Interviewer: What is the target, and where does the antibody meet it?

Designer: It is a bacterial RidA family protein. The modelled site is mostly helical, with some neighbouring strand and loop residues.

Interviewer: The target sequence is: MAEQTKQVLDNIKSVLALAGCTMEDVVKTHVYVQDARDFGGFNAVYANYFPKDPPARTTAEARLMIDIKVEIEAIAYKPL

The starting antibody Fv, with its VH and VL chains, is: VH: QVQLVESGGGVVQPGGSLRLSCAASGFTFSSAYMHWVRQVPGKGLEWVAIIADDGSFKYYADSVQGRFTISRDNSKKTLFLRMNSLRAEDTAVYYCAKDLGQYPYLSYWGQGTLVTVSS VL: DIQMTQSPSTLSASVGDRVTITCRASQGIYDHLAWYQQKPGKAPKLLIYKASTLQSGVPSRFSGSGSGTEFTLTITSLQPEDFATYYCQQILRSFTFGQGTKVEIK

Predicted structure:
């Protein structure tokens, strides 16, 4: 779980950077975990990416693709 | 100050039901993940359940899955544990606990409420 | 499931002693470990999180170390208020506690 959570959030960070945004511009996340037992390990990594003023988060247990433990979608907003 | 006050404990017969409540104050309840943890008097700690800040995610220990329901009312700043089909091994002090921000470590605990399951 | 085993189960010590408590996980948990202190009739108190980070308000005589499968809690100079039961908890997969270590006055 920890490695996949890091990979997903690093990918989001890279995509946001192409749009001129940072993780601080994220206002909402949707988190899907395949196995609820892994939530603690997911969250221990996730918290490092949003140390101050974390975005609103919806978390659900969902069936994901084979070998995928976590999926994260992010919504960013950067006002003028 | 963070305060968590459990209530609703008592004596119940096997197969019975109880609903525990936890009144929260001193923090933004609607932004906190909440847990229930239990302890048989004189014994160790057992984690019971977690609920997300918006209630969208719930998870239970195998020992209580299908019998217990965690829930919350953010407008009343209250956490609940509904316990059905109670067994003697469910006899314990039940604590509600708040995590440490986004980290799932239990930074603040209530005083606990005793549930006794006996005939 | 990840089993957490503490040693010793009971420890007798005197004020001023250096005390070390060990917690072992049945599989690697990185640094995803917390330590709690519990006094009789009281709720547990968080001491250490992320294996080695001291919680706010916890005296500096407490320290945590380790990663992977083996973790230690150390009290460098035991005080009268430190006689209590200590629990570790892993948070990698579910939230399993160790069985506890009771620190008693010698």
């Amino acid at each position: 779980m920890a490695e996949q959570t890091k990979q997903v959030l690093d990918n989001i960070k890279s995509v946001l950077a192409l749009a001129g945004c940072t993780m601080e511009d994220v206002v909402k996340t949707h988190v899907y975990v395949q196995d609820a037992r892994d939530f603690g390990g997911f969250n221990a990594v996730y918290a490092n990416y949003f140390p101050k003023d974390p975005p609103a988060r919806t978390t659900a247990e969902a069936r994901l693709m084979i070998d995928i433990k976590v999926e994260i979608e992010a919504i960013a907003y950067k006002p003028l | 100050q963070v305060q968590l006050v459990e209530s609703g404990g008592g004596v119940v017969q096997p197969g019975g039901s109880l609903r525990l409540s936890c009144a929260a104050s001193g923090f933004t309840f609607s932004s906190a993940y909440m847990h229930w943890v239990r302890q048989v008097p004189g014994k160790g700690l057992e984690w019971v359940a977690i609920i997300a800040d918006d209630g969208s995610f719930k998870y239970y220990a195998d020992s209580v899955q299908g019998r217990f329901t965690i829930s919350r009312d953010n407008s009343k700043k209250t956490l609940f544990l509904r316990m059905n089909s109670l067994r003697a091994e469910d006899t314990a002090v039940y604590y509600c606990a708040k995590d440490l921000g986004q980290y799932p470590y239990l930074s603040y605990w209530g005083q606990g409420t005793l549930v006794t399951v006996s005939s | 499931d990840i089993q957490m085993t503490q040693s010793p189960s009971t420890l007798s010590a005197s004020v001023g002693d250096r005390v070390t408590i060990t917690c072992r996980a049945s599989q690697g948990i990185y640094d995803h470990l917390a330590w709690y202190q519990q006094k009789p009739g009281k709720a547990p108190k968080l001491l250490i999180y992320k294996a080695s980070t001291l919680q706010s308000g916890v005296p500096s005589r407490f320290s945590g170390s380790g990663s992977g499968t083996e973790f230690t809690l150390t009290i460098t100079s035991l005080q009268p208020e430190d006689f209590a039961t200590y629990y570790c908890q892993q948070i990698l997969r579910s939230f399993t506690f160790g069985q506890g270590t009771k620190v008693e006055i010698k």

How should we read the results?

Designer: Structures and binding changes alike come from a model's assessment of each variant, so nothing here is measured. Each candidate is built on the best design so far, the baseline, and compared with it. Numbering runs sequentially along each chain, without an antibody scheme.

Interviewer: What happens with VH Gln102Arg, VH Tyr103Arg and VL Arg93Lys?

Designer: Together they are predicted to destabilize the complex, so the start remains the baseline. They add two positive charges to CDR-H3 and keep the one in CDR-L3. The model cannot place either design reliably on the target, so contacts offer no explanation.

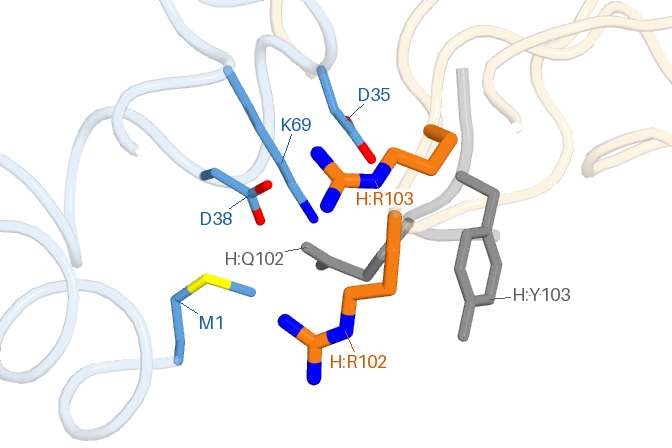
VH Gln102Arg and Tyr103Arg, with the old binder laid onto the new pose, showing old side chains in gray, new ones in orange, and target Met1, Asp35, Asp38 and Lys69 in blue. Only one of the repeated predictions is pictured each time, with dashes for its possible hydrogen bonds; the discussion ignores those that don't recur across predictions.

Interviewer: And VH Asp54Leu with VL Leu92Phe?

Designer: That candidate is less likely to bind, by the model, and is dropped. CDR-H2 trades a charge for a hydrophobic group and CDR-L3 gains a ring, but the docking stays too uncertain to say which matters.

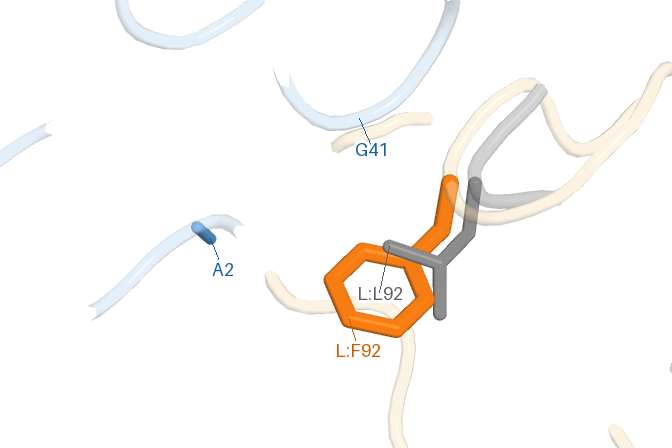
VL Leu92Phe with target Ala2 and Gly41.

Interviewer: What about VH Asp54Glu, VH Pro104Ser and VL Arg93Lys?

Designer: Predicted binding is about the same, and the baseline stays. Two mutations preserve charge, while losing proline may loosen CDR-H3. There is still no dependable arrangement to interpret.

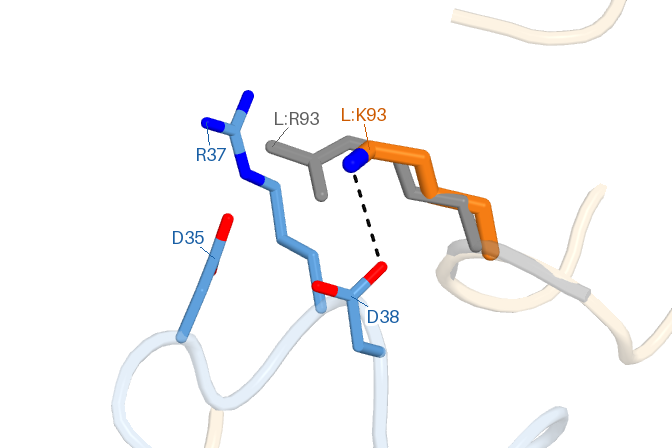
VL Arg93Lys with target Asp35, Arg37 and Asp38.

Interviewer: How does VH Phe57His fare?

Designer: It is predicted to destabilize the complex and is set aside. Histidine gives CDR-H2 a smaller, more polar ring, though without a trustworthy pose I cannot point to a lost contact.

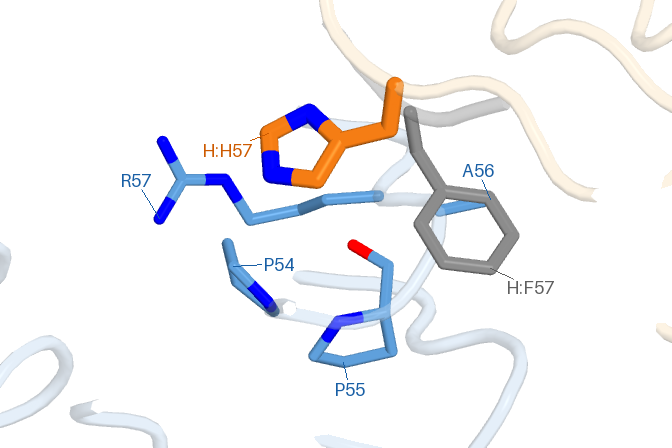
VH Phe57His, with the old binder laid onto the new pose, beside target Pro54, Pro55, Ala56 and Arg57.

Interviewer: And VH Asp54Ser?

Designer: Binding becomes less likely, by the model, so aspartate stays. Serine removes a negative charge from CDR-H2, but the placement is unresolved both before and after.

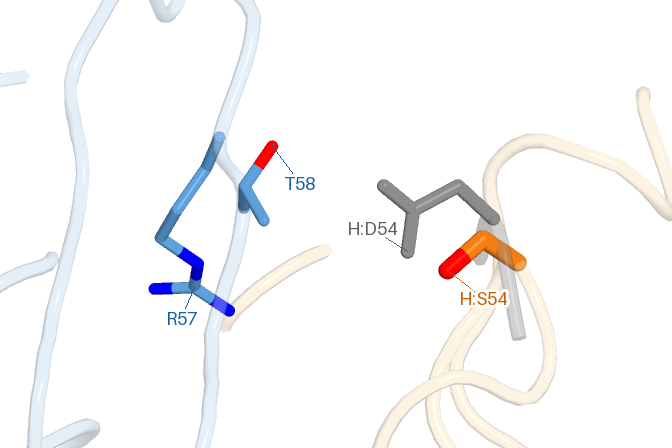
VH Asp54Ser with target Arg57 and Thr58.

Interviewer: What comes of VH Tyr33Val, VL Leu92Ser and VL Phe95Asn?

Designer: They are predicted to stabilize the complex, and this candidate becomes the baseline. A credible pose now appears. VH Val33 in CDR-H1 rests against target Phe39, and in CDR-L3 the backbone of VL Ser92 hydrogen bonds to that of target Gly41. VL Asn95 has no consistent partner. All three side chains shrink, which may let the loops approach the target helix, but none can be credited alone.

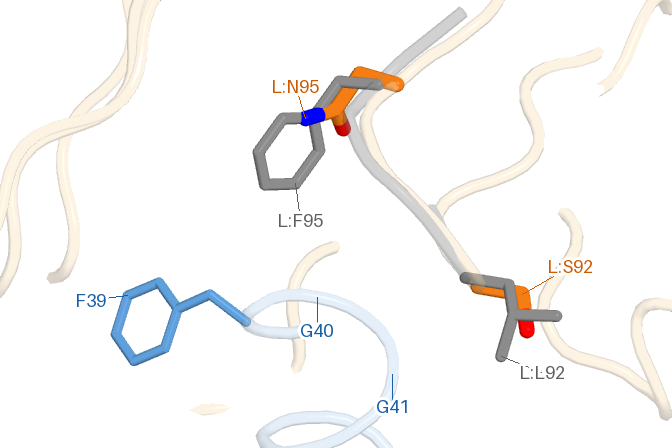
VL Leu92Ser and Phe95Asn with target Phe39, Gly40 and Gly41.

Interviewer: What does VL Ser92Gly do?

Designer: It makes binding far less likely, by the model, and serine is kept. Where there was a backbone bond to target Gly41, there is no longer even a reliable pose. Glycine has the atoms for that bond, so I infer that its flexibility unsettles the loop. A backbone contact can still depend on the side chain.

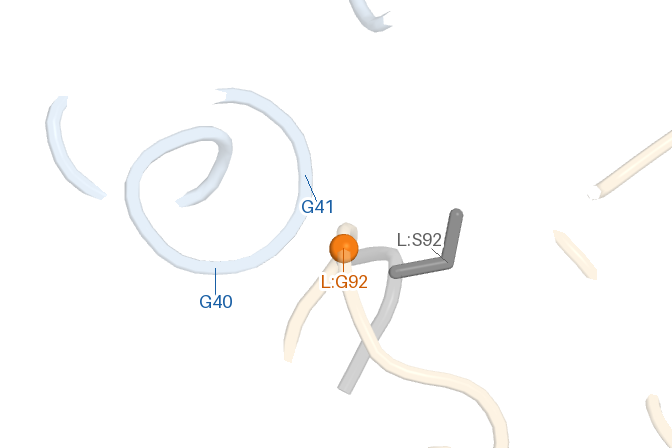
VL Ser92Gly with target Gly40 and Gly41.

Interviewer: How about VL His32Phe with VL Ser92Asn?

Designer: The pair is predicted to stabilize the complex, and both carry forward. In CDR-L1, histidine touched target Ala44, while phenylalanine also reaches target Ala2 and Gly41. VL Asn92 retains the backbone bond to target Gly41. A nonpolar ring plausibly suits this patch of small residues, although the two mutations are not separated.

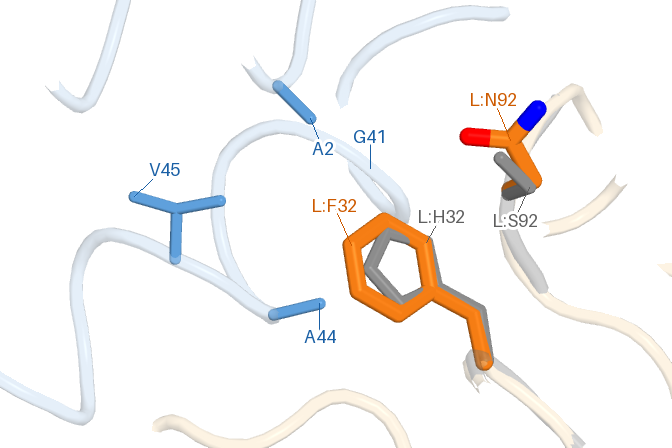
VL His32Phe and Ser92Asn with target Ala2, Gly41, Ala44 and Val45.

Interviewer: And VL Asn95Tyr?

Designer: By the model, this candidate is more likely to bind, and it becomes the baseline. Asparagine made no lasting contact, whereas tyrosine lies against target Gly40 and hydrogen bonds to its backbone. Glycine leaves the main chain exposed, which probably suits a ring with a polar tip.

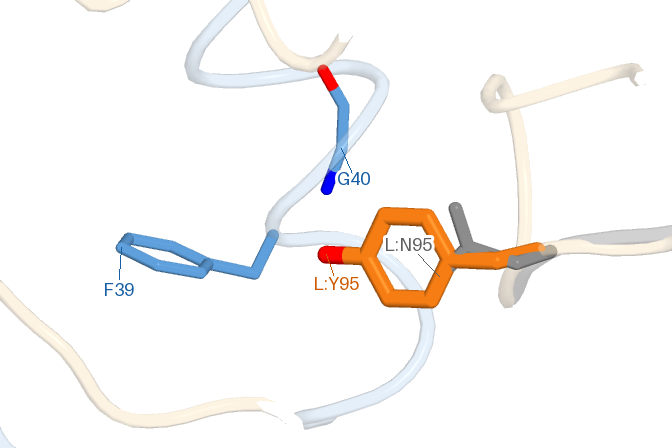
VL Asn95Tyr with target Phe39 and Gly40.

Interviewer: What about its neighbour, VL Ser94Leu?

Designer: Leucine is predicted to stabilize the complex and is adopted. Both residues make a backbone hydrogen bond to target Arg37, but leucine also packs against it. Arginine has a hydrocarbon stretch below its charged tip, a plausible partner for leucine. Elsewhere, VH Phe57 gains contact with target Ala60.

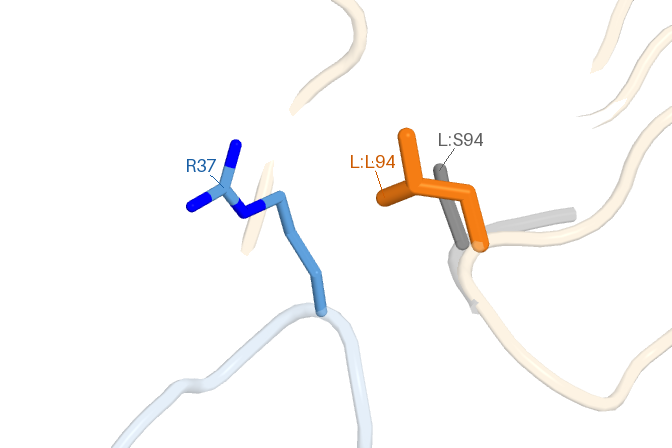
VL Ser94Leu with target Arg37.

Interviewer: What happens with VL Ser52Asp?

Designer: Predicted stability is essentially unchanged, so the baseline holds. This CDR-L2 position has no persistent contact with the target as either residue, which fits the result.

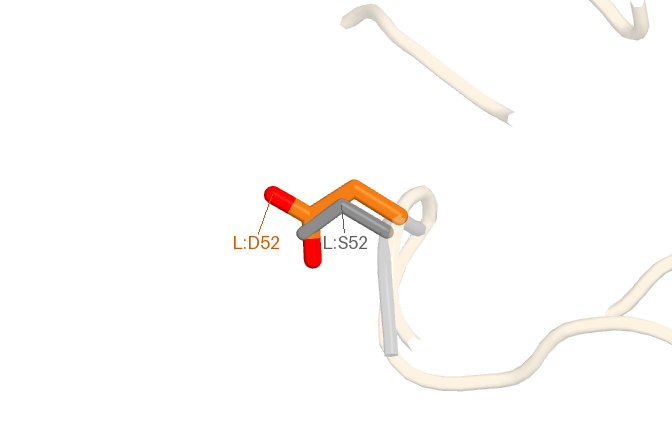
VL Ser52Asp, with no target residue near enough to draw.

Interviewer: And VH Pro104Arg with VL Asn92Phe?

Designer: These are predicted to destabilize the complex severely, and neither is kept. VH Pro104 sat against target Gly40, Asn43 and Ala44, while arginine finds no steady partner. VL Phe92 loses the backbone bond and only grazes target Asp38 and Gly41. Packing also disappears between VH Gln102 and target Pro54, VH Tyr103 and target Ala47, and VL Tyr30 and target Ala2. Added bulk may spoil the close fit to the helix, but either mutation could be responsible.

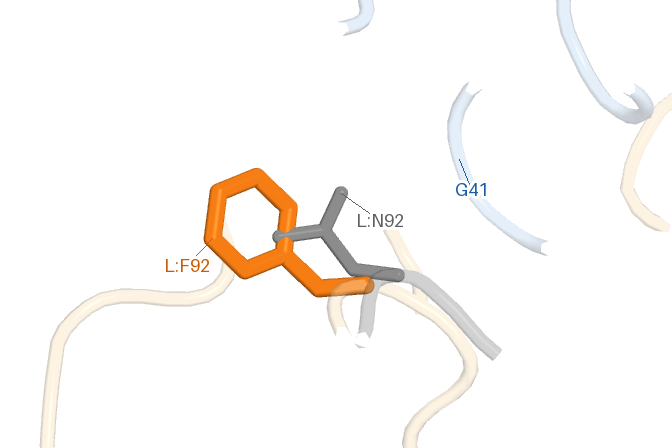
VL Asn92Phe with target Gly41.

Interviewer: How does VH Ala52Gly fare?

Designer: The model finds it more likely to bind, making it the new baseline. Alanine touched target Phe39, and glycine gives that up. Nearby in CDR-H2, however, VH Asp53 gains packing with target Arg57 and VH Asp54 with target Thr58, while VH Phe57 leaves target Ala60 and Glu61. Removing the methyl group may let the loop settle differently along the target strand.

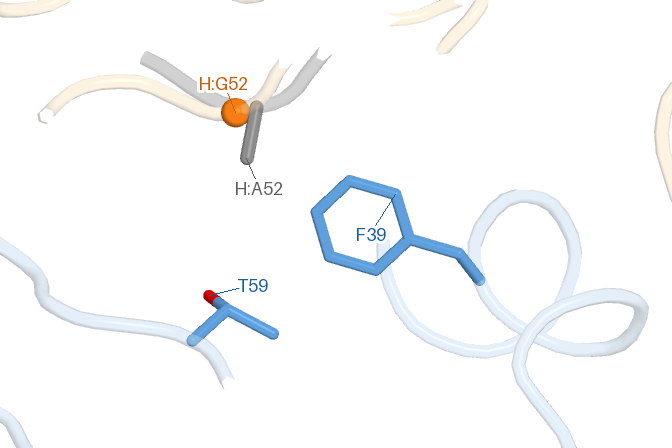
VH Ala52Gly with target Phe39 and Thr59.

Interviewer: What about VH Tyr59Ile?

Designer: It is predicted to destabilize the complex, so tyrosine remains. This CDR-H2 ring covers target Ala36 and Arg37, whereas isoleucine touches target Ala36 and Phe39. VH Phe57 picks up target Val33 and Ala60, but VH Asp54 loses its hydrogen bond to target Thr58. The new packing apparently fails to repay those losses.

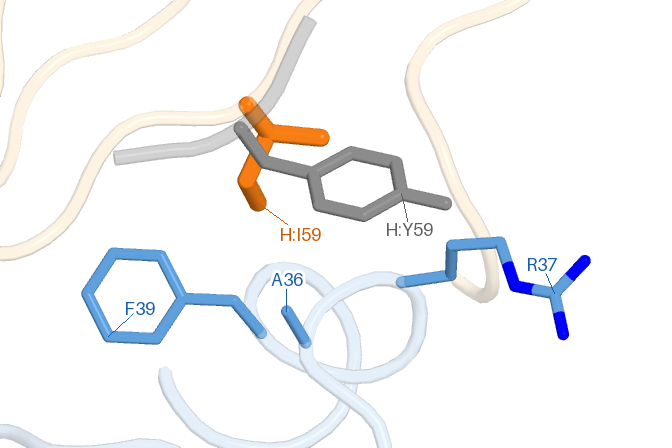
VH Tyr59Ile with target Ala36, Arg37 and Phe39.

Interviewer: And VL Leu94Ser?

Designer: Returning to serine makes binding less likely, by the model, and leucine stays. The backbone bond to target Arg37 survives, but the packing against it goes. VH Gln102 gains contact with target Ala47 and a hydrogen bond to target Arg57, seemingly too little to compensate. The comparison favors leucine in both directions.

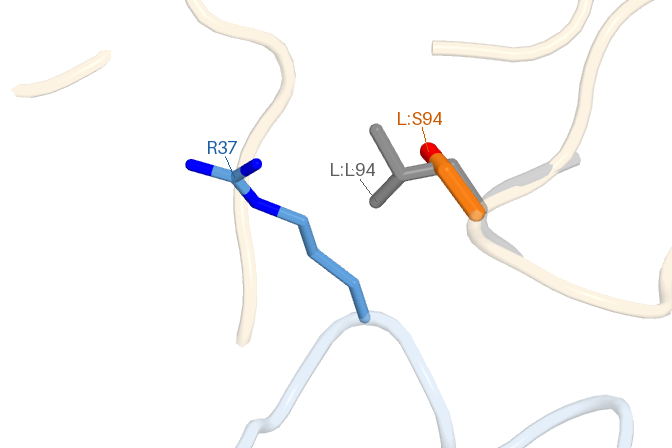
VL Leu94Ser with target Arg37.

Interviewer: What does VL Ile91Asn do?

Designer: The candidate is about as likely to bind as the baseline, by the model, and is not adopted. Either residue bonds through its backbone to the backbone of target Gly41, suggesting that this CDR-L3 contact tolerates both side chains.

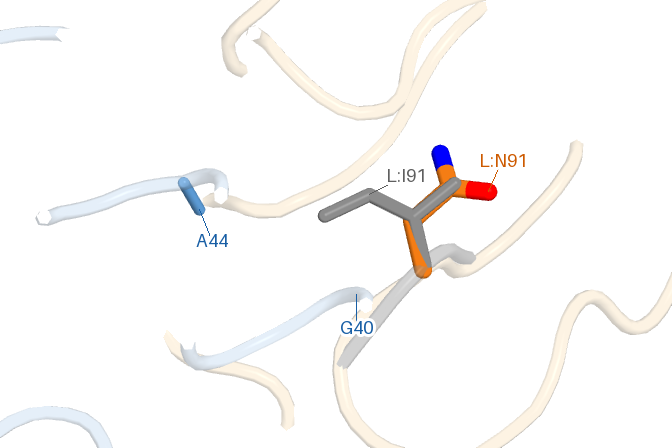
VL Ile91Asn with target Gly40 and Ala44.

Interviewer: How about VL Arg93Gln?

Designer: Predicted stability hardly moves, and arginine stays. Arginine forms salt bridges with target Asp35 and Asp38, but also lies against the positively charged target Arg37. Glutamine keeps that packing and hydrogen bonds to target Asp38. Lost attraction and relieved repulsion may roughly cancel.

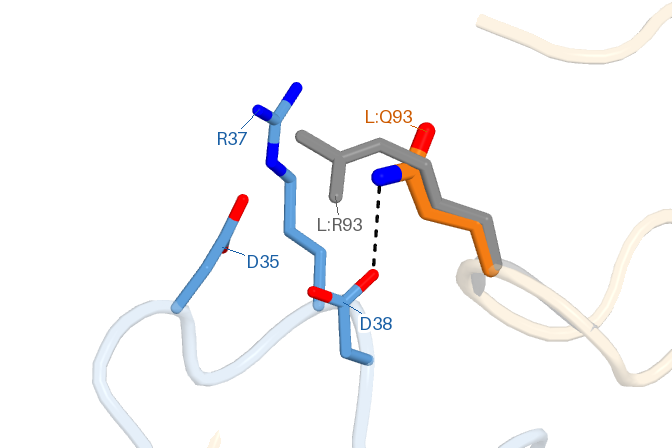
VL Arg93Gln with target Asp35, Arg37 and Asp38.

Interviewer: And VH Tyr59Asp, VH Tyr103Trp and VL Leu94Ile?

Designer: The combination is predicted to destabilize the complex, so the baseline stands. VH Asp59 still touches target Ala36 and swaps packing on target Arg37 for a salt bridge. VH Trp103 keeps contact with target Ala44 and Ala47 and the hydrogen bond to target Asn48, while its other packing shifts from that asparagine to target Pro51. VL Ile94 makes the same contacts as leucine.

Target Arg37 also gains a salt bridge with VH Asp62 and a hydrogen bond with the VH Tyr60 backbone, and is no longer close to the charge of VL Arg93. These changes look favorable, so the contacts do not explain the outcome, and no single mutation can be blamed.

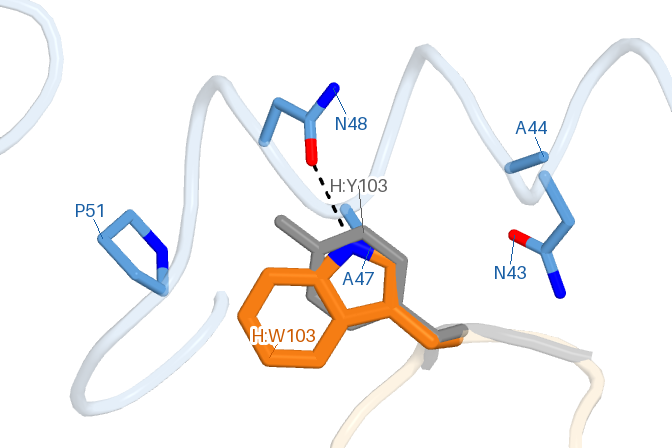
VH Tyr103Trp with target Asn43, Ala44, Ala47, Asn48 and Pro51.

Interviewer: Which design comes out best overall?

Designer: The one carrying VH Tyr33Val and Ala52Gly with VL His32Phe, Leu92Asn, Ser94Leu and Phe95Tyr. By the model, it is far more likely to bind than the start, and its interface is confidently predicted.

Its sequence is: VH: QVQLVESGGGVVQPGGSLRLSCAASGFTFSSAVMHWVRQVPGKGLEWVAIIGDDGSFKYYADSVQGRFTISRDNSKKTLFLRMNSLRAEDTAVYYCAKDLGQYPYLSYWGQGTLVTVSS VL: DIQMTQSPSTLSASVGDRVTITCRASQGIYDFLAWYQQKPGKAPKLLIYKASTLQSGVPSRFSGSGSGTEFTLTITSLQPEDFATYYCQQINRLYTFGQGTKVEIK

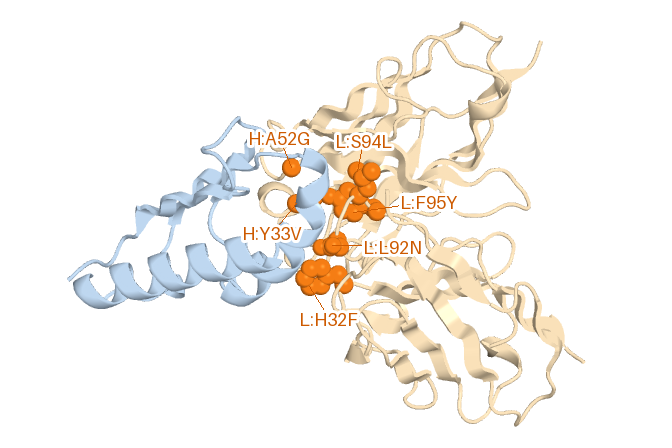
The whole final complex, with the target in pale blue, the binder in pale orange and side chains that differ from the start as orange spheres.

Interviewer: So what does this target want from a binder?

Designer: The predictions favor a close fit to the helical surface around target Gly40, Gly41 and Ala44. CDR-L3 supplies backbone hydrogen bonds, from VL positions 91 and 92 to target Gly41 and from VL position 94 to target Arg37. Around those bonds, the model prefers leucine at VL 94 and tyrosine at VL 95, and the improved designs have a modest polar residue, serine or asparagine, at VL 92. VL Phe32, VH Tyr103 and VH Pro104 lay rings against the same surface, though their individual contributions are not isolated.

Beside it, VH Val33, Ile50 and Phe57 give target Phe39 hydrophobic company, and VH Tyr59 covers target Ala36 and Arg37. Glycine is favored at VH 52, with VH Asp53 forming a salt bridge to target Arg57 and VH Asp54 hydrogen bonding to target Thr58.

The predictions argue against glycine at VL 92, serine at VL 94, isoleucine at VH 59, and combined bulk at VL 92 and VH 104. They are indifferent to the single mutations tried at VL 52, 91 and 93. Overall, they favor snug packing and preserved backbone bonds, and extra salt bridges are no guarantee of better predicted binding.